Engineer: The target is an acyl carrier protein from Hymenobacter: MLATPSLPSGDLTRHVKHLIRRRKGVPLNRLRPTADLQAELGFDTLDLVDIILELEQHYRLTIPDEVPLRTINDFVQFLSRQQSNGSSARAA

The starting nanobody, numbered sequentially rather than by an antibody scheme, is: QVQLAESGGGLVQAGGSLRLSCAASGRTFSIKIMGWFRQAPGKERDFVAGIKVPSRRTYYADSVKGRFTITRDNYKNTLYLQMDSLKPEDTAVYYCKGHVLDLDTGTYYDVWGQGTLVTVSS

The predicted pose of the binder on its target:
């Protein structure tokens, strides 16, 4: 059983893209990290909640409601900061 | 393919309570996340609450936190929305949505119910 390791931003982006493709069926070439998930890709709130809850479970963290999550980059930035800022709380 | 059927809507006074149900039926499916949306007259369809299966982790729109509770009976494949402390602004048609894995094809799809009307009088 591995704890989820800290990942470079490129690997986090790949993980979020593949999760979205698997769950929503959007082709990878449509998943530009800067694209607005709701306005450009047609996500509703349940789609976003699905992604949020999967990532919280996988990375064993909580994403606060006030965090803006409009794009894949927003997810990646949050995840990257949590791994960096929370390093004292993680297993060595 | 899965079908969703909502029930439990009706007329209730402000401050009152209602419980909505959404029964899922069909063959060879696995529900991964379910939720409730609502659409008031002249408004867009808004998210209300969601629940992940089987972990039962939940998420609520700010406007309903503390008043509404989403739950699911995994054995019956039935989603519930307990609505307490109802306000006139909760008046809407409430829709159930499921995000479902088709076990025969291995693909995901969305399914919606037909809706149930909730009217909250002042």
């Amino acid at each position: 059983m591995l704890a989820t390791p800290s990942l470079p931003s490129g690997d986090l982006t790949r993980h979020v893209k593949h999760l979205i493709r698997r769950r929503k069926g959007v082709p990878l070439n449509r998943l530009r990290p800067t694209a607005d998930l709701q306005a450009e890709l047609g996500f509703d709130t349940l789609d976003l909640v699905d992604i949020i809850l999967e990532l919280e479970q996988h990375y064993r963290l909580t994403i606060p409601d006030e965090v803006p999550l409009r794009t894949i980059n927003d997810f990646v930035q949050f995840l990257s900061r949590q791994q960096s800022n929370g390093s004292s709380a993680r297993a060595a | 393919q899965v079908q969703l059927a909502e029930s439990g809507g009706g007329l209730v006074q402000a401050g009152g309570s209602l419980r909505l149900s959404c029964a899922a039926s069909g063959r060879t499916f696995s529900i991964k996340i379910m939720g409730w949306f609502r659409q008031a007259p002249g408004k867009e369809r808004d998210f209300v609450a969601g629940i992940k299966v089987p972990s039962r982790r939940t998420y609520y729109a700010d406007s309903v936190k503390g008043r509404f509770t989403i739950t699911r009976d995994n054995y019956k494949n039935t989603l519930y929305l307990q609505m307490d402390s109802l306000k006139p602004e909760d008046t809407a048609v409430y829709y159930c949505k499921g995000h479902v894995l088709d076990l025969d094809t291995g693909t995901y799809y969305d399914v919606w119910g037909q809706g149930t009307l909730v009217t909250v009088s002042s």

How does it sit?

Analyst: Every structure and binding effect here is predicted by computation, not measured. The binder's I33, F37, F47 and Y59 cover a helical patch around target L46 and V49. Its K52, R57 and K97 pair with target acids, while H99, Y108 and D110 in CDR3 meet target R22, R23 and K24.

Engineer: What does G35A, in CDR1, do?

Analyst: It underperforms badly in silico, with no reliable pose. Binder G35 only grazes target L46, so even a methyl group may crowd that leucine.

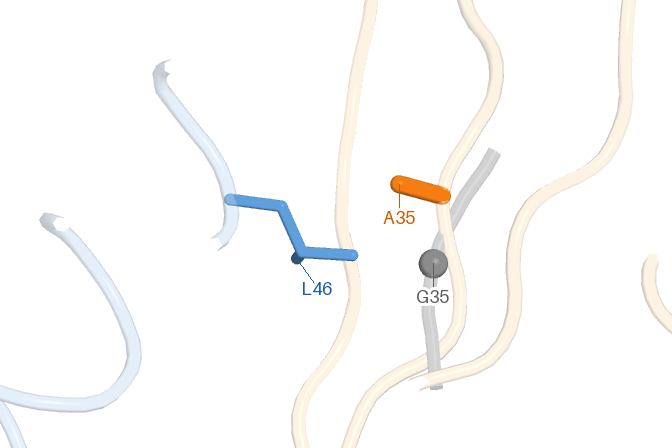
G35A beside target L46, with the old side chain gray, the new one orange and target residues blue. Only one of the repeated predictions is pictured each time, with dashes for its possible hydrogen bonds; the discussion ignores those that don't recur across predictions.

Engineer: And I33M in CDR1 with Y59D in CDR2?

Analyst: The pair is predicted to weaken binding sharply, and no dependable pose emerges. In the parent, I33 rests on target L46, V49 and D50, and Y59 on V49. Aspartate seems ill-suited to covering valine, but this round cannot separate the changes.

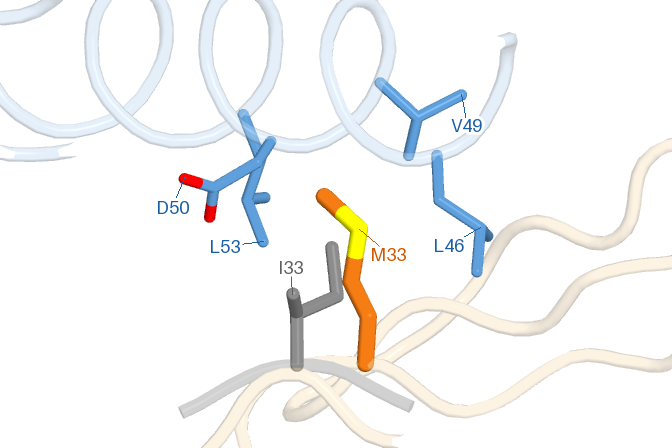
I33M with target L46, V49, D50 and L53.

Engineer: What about Y59W?

Analyst: Predicted binding is about level, so the parent stays. Tryptophan covers target V49 as tyrosine does, suggesting either ring serves. Binder D62 also loses an unfavorable approach to target D65, without evident benefit.

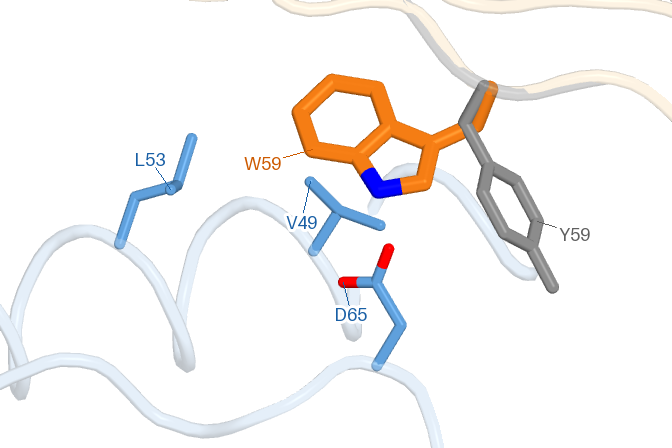
Y59W with target V49, L53 and D65, the old binder overlaid on the new pose.

Engineer: How does G35Y fare?

Analyst: It underperforms in silico. Tyrosine lies against target L46 and V49, where glycine hardly reaches, but the binder sits differently. The ring probably cannot fit the original arrangement.

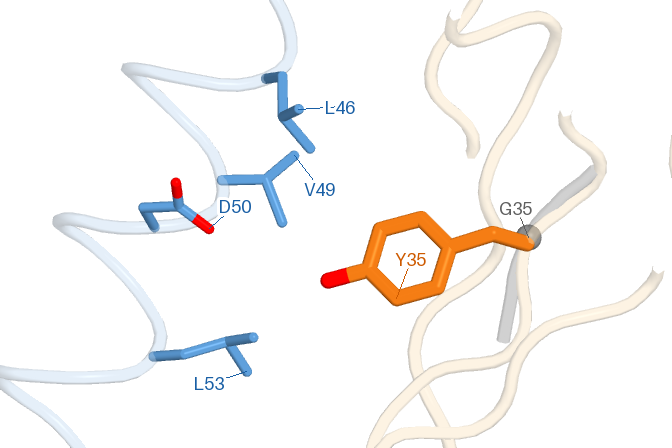
G35Y with target L46, V49, D50 and L53, the old binder overlaid on the new pose.

Engineer: And G35L?

Analyst: Predicted binding weakens greatly, with no credible pose. Although leucine is chemically suited to target L46, the glycine's value seems to be the space it leaves.

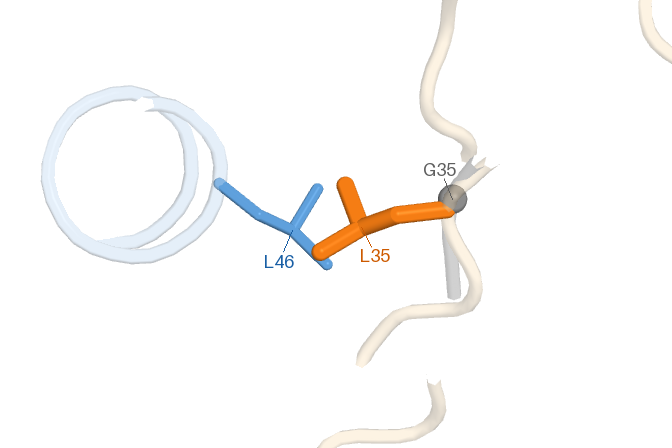
G35L beside target L46, the variant overlaid on the parent's pose.

Engineer: What happens with G35A plus R57H, in CDR2?

Analyst: Together they underperform heavily in silico and yield no trustworthy pose. The parent's R57 leans on target L53 and forms a salt bridge with E56. Since G35A does comparable damage alone, histidine's effect is hidden.

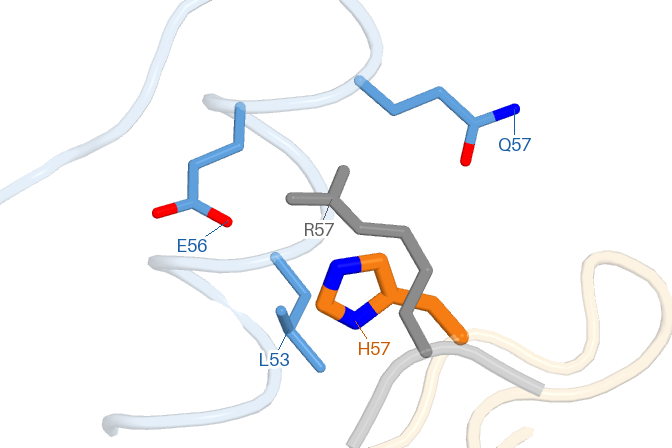
R57H with target L53, E56 and Q57.

Engineer: What about G50Q, also in CDR2?

Analyst: It is predicted to weaken binding severely, leaving the pose uncertain. Binder G50 also just brushes target L46, and glutamine plausibly pushes polar bulk into a tight, greasy space.

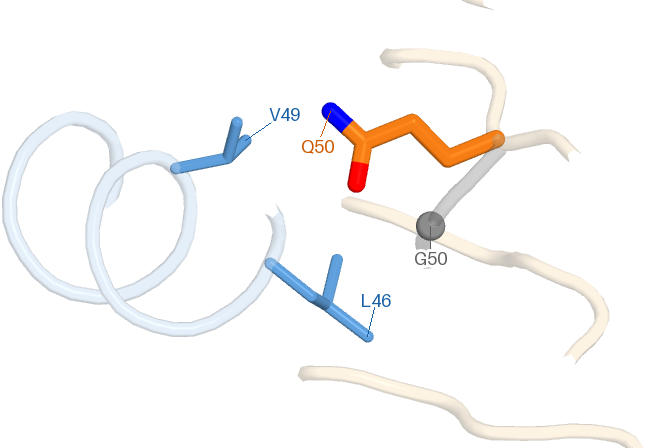
G50Q with target L46 and V49.

Engineer: And R57S?

Analyst: It roughly matches the parent in silico and is not kept. Serine still touches target L53 but gives up the bridge to E56. Elsewhere, binder H99 meets target K24, binder Y108 hydrogen-bonds to the target's R22 backbone, and binder D110 loses its bridge to K24. The E56 pairing appears dispensable, or offset.

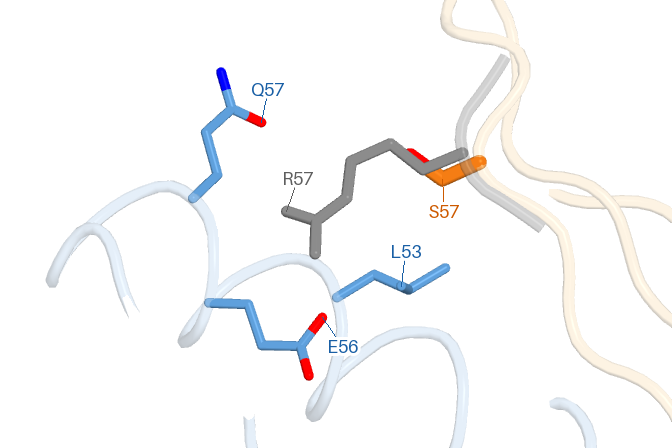
R57S with target L53, E56 and Q57.

Engineer: What does I33M do alone?

Analyst: Predicted binding hardly moves, so isoleucine stays. Flexible methionine keeps the contacts with target L46, V49 and D50, and binder H99 gains a hydrogen bond to D50. The earlier pair's loss therefore points to Y59D, alone or in combination.

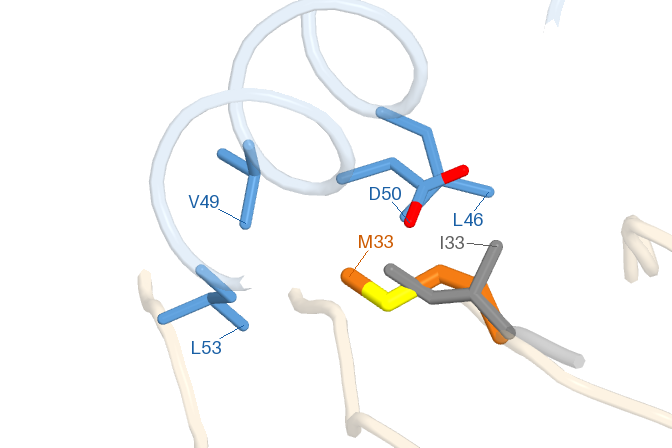
I33M with target L46, V49, D50 and L53.

Engineer: How about I33P with R57H?

Analyst: That combination underperforms in silico. Proline retains isoleucine's partners, but histidine leaves target L53 and E56 and scarcely reaches target D65. The pose shifts: binder K52 trades target D50 for E56, and binder F47 comes off target L46. Either change could be responsible.

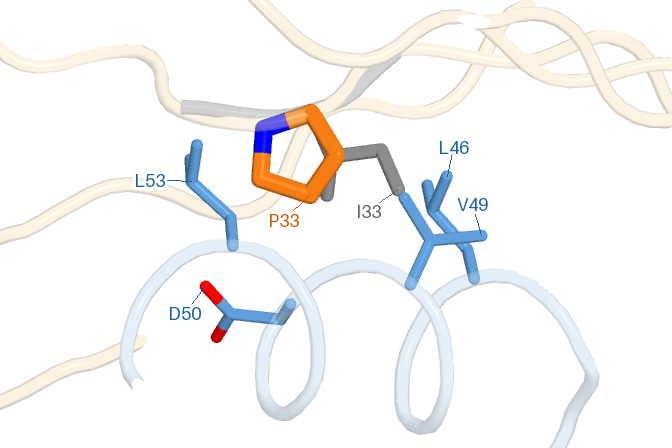
I33P with target L46, V49, D50 and L53, the old binder overlaid on the new pose.

Engineer: And I33F with R57K?

Analyst: A large weakening is predicted, with no settled pose. Lysine preserves the charge that faces target E56, so I suspect the rigid ring beside target L46 and V49, though this round isolates neither.

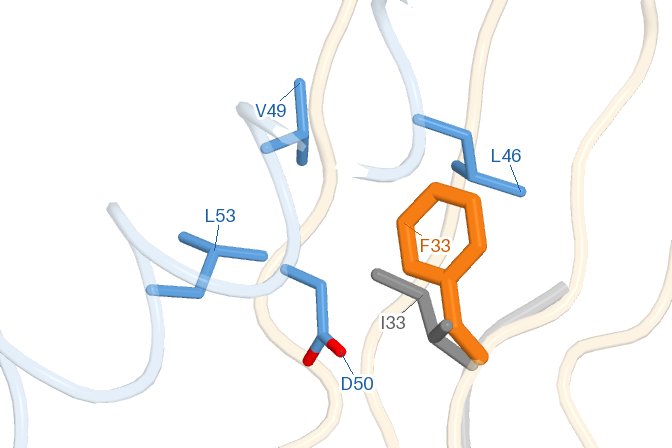
I33F with target L46, V49, D50 and L53, the variant overlaid on the parent's pose.

Engineer: What does H99N, in CDR3, do?

Analyst: It outperforms in silico and becomes the parent. Histidine hydrogen-bonds to the backbone of target R23, and asparagine also bonds to that residue, perhaps fitting more easily. Binder D62's repulsion with target D65 disappears, but it does with Y59W too, so the contacts don't fully explain the gain.

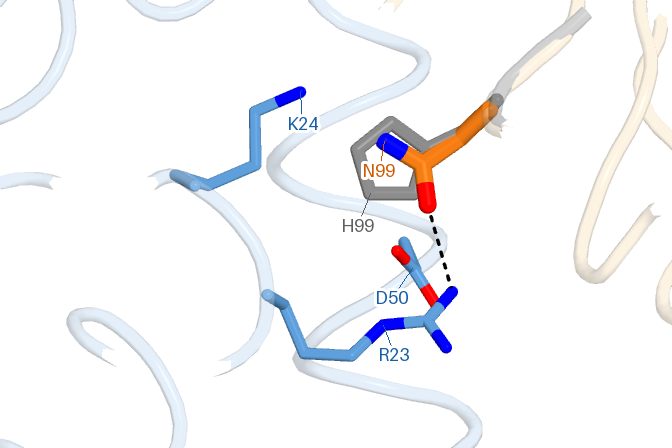
H99N with target R23, K24 and D50.

Engineer: What about I33F alone, on this parent?

Analyst: It underperforms by a wide margin in silico, without a reliable pose. The space against target L46, V49 and D50 apparently accepts isoleucine or methionine but not this aromatic ring, which could account for the loss alongside R57K.

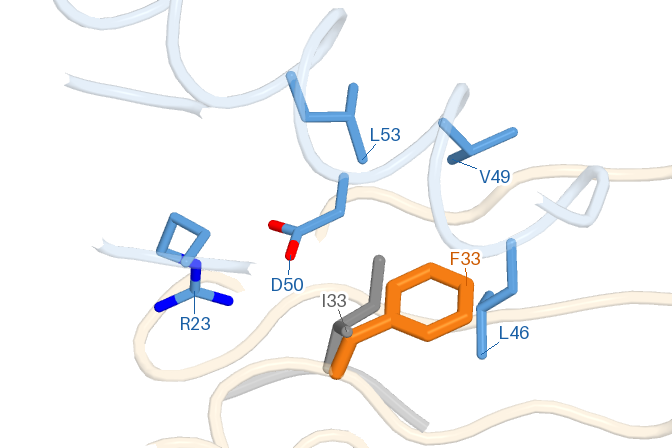
I33F with target R23, L46, V49, D50 and L53, the variant overlaid on the parent's pose.

Engineer: And R57W with Y108D, in CDR3?

Analyst: They are predicted to weaken binding. Tryptophan keeps target L53 but cannot form the bridge to E56. Aspartate pairs with target R22, replacing tyrosine's hydrogen bond and its packing across R22 and R23, and binder K32 leaves R23. Because R57S tolerates losing the bridge, the missing tyrosine is a plausible cause, but unproven.

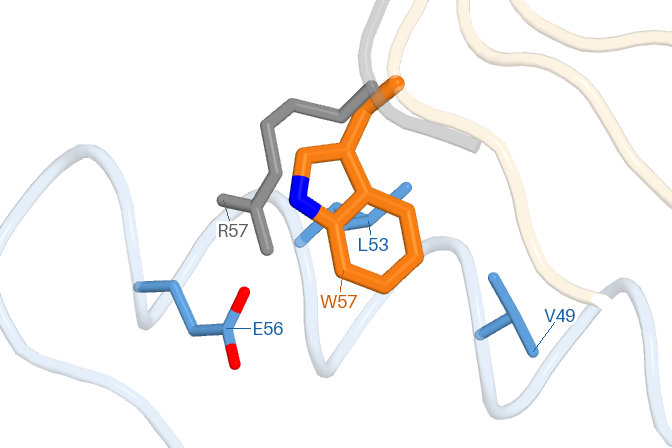
R57W with target V49, L53 and E56.

Engineer: How do K52N, in CDR2, and N99K fare together?

Analyst: They outperform in silico, and both carry forward. Binder K52 bridges target D50 and E54 but lies near the positive R23. Asparagine removes that repulsion, stays on target L53 and hydrogen-bonds to E54. Binder K99 exchanges a hydrogen bond for packing on target R23 and D50 and a bridge to D47. Binder S55 also reaches target Q57, while binder I33 slips off target V49. The positive charge may be better placed now, though neither change earns the credit alone.

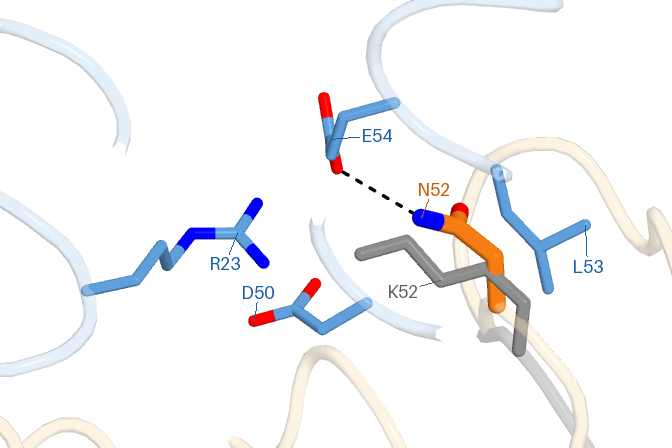
K52N with target R23, D50, L53 and E54.

Engineer: What about G50R?

Analyst: Predicted binding weakens drastically, and no convincing pose remains. Despite the target's many acids, this binder position faces target L46. Like glutamine, arginine probably has no room.

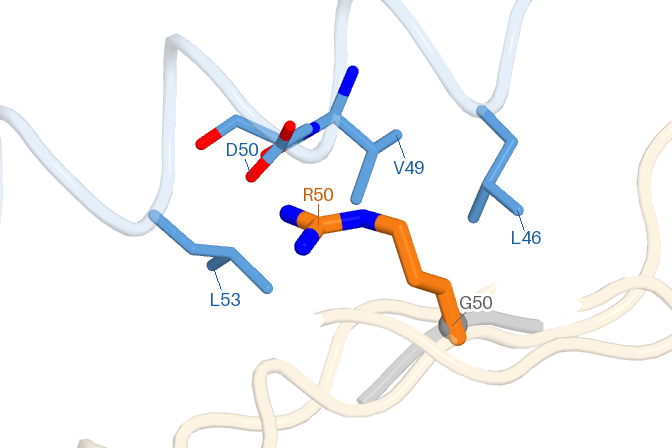
G50R with target L46, V49, D50 and L53, the variant overlaid on the parent's pose.

Engineer: And K32S, in CDR1?

Analyst: It underperforms in silico. Binder K32 lies along target R23, which serine barely reaches. Binder Y108 also loses its hydrogen bond to R23, though binder I33 regains target V49. Lysine's long carbon chain may help position the arginine despite their like charges.

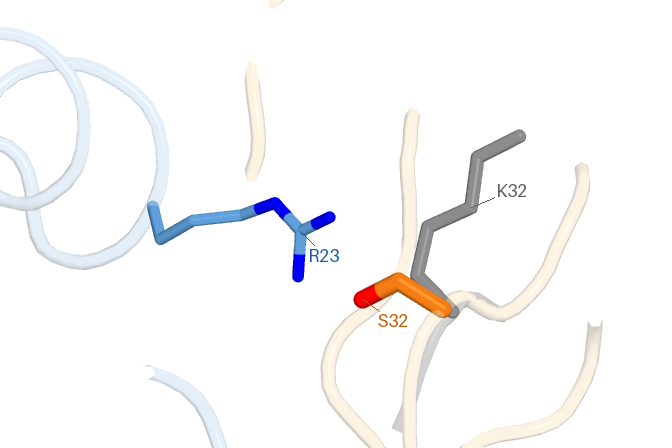
K32S beside target R23.

Engineer: What do M34E, in CDR1, and K99G do?

Analyst: They are predicted to weaken binding substantially. Glycine loses all of lysine's contacts with target R23, D47 and D50, although binder K97 picks up D47. Binder S55 and R57 lose contacts around target Q57. Position 34 skims target L46 either way, but it usually points into a nanobody's core, where glutamate could disturb the fold. Either change may contribute.

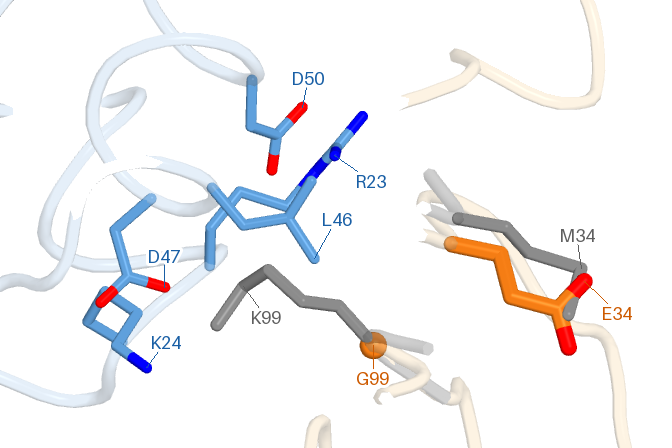
K99G and M34E with target R23, K24, L46, D47 and D50.

Engineer: Which design is best overall?

Analyst: The one carrying K52N and H99K, reached through H99N. It far outperforms the start in silico, with a confidently predicted interface: QVQLAESGGGLVQAGGSLRLSCAASGRTFSIKIMGWFRQAPGKERDFVAGINVPSRRTYYADSVKGRFTITRDNYKNTLYLQMDSLKPEDTAVYYCKGKVLDLDTGTYYDVWGQGTLVTVSS

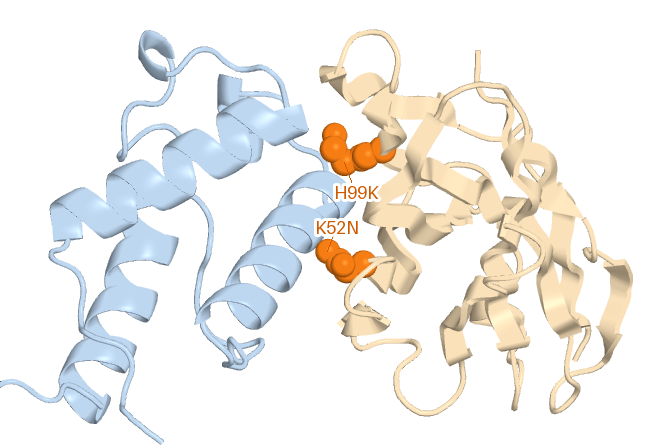
The final complex, target pale blue and binder pale orange, with side chains that differ from the start as orange spheres.

Engineer: So what does this target want from a binder?

Analyst: The predictions favor a close hydrophobic cover over target L46, V49 and L53. The binder supplies it with an aliphatic residue at 33, F37, F47 and an aromatic at 59, while glycines at 35 and 50 appear to leave room for L46.

Around that patch, they favor binder K97 and K99 facing target D44 and D47, with K99 accompanied by a neutral N52 bonding to target E54. Binder K32 and Y108 provide long or flat side chains against target R23, while binder position 57 tolerates serine as well as arginine.

They disfavor side chains at binder 35 or 50 and phenylalanine at 33. Acids at binder 34, 59 or 108 and glycine at 99 also look risky, though those appear only in paired changes.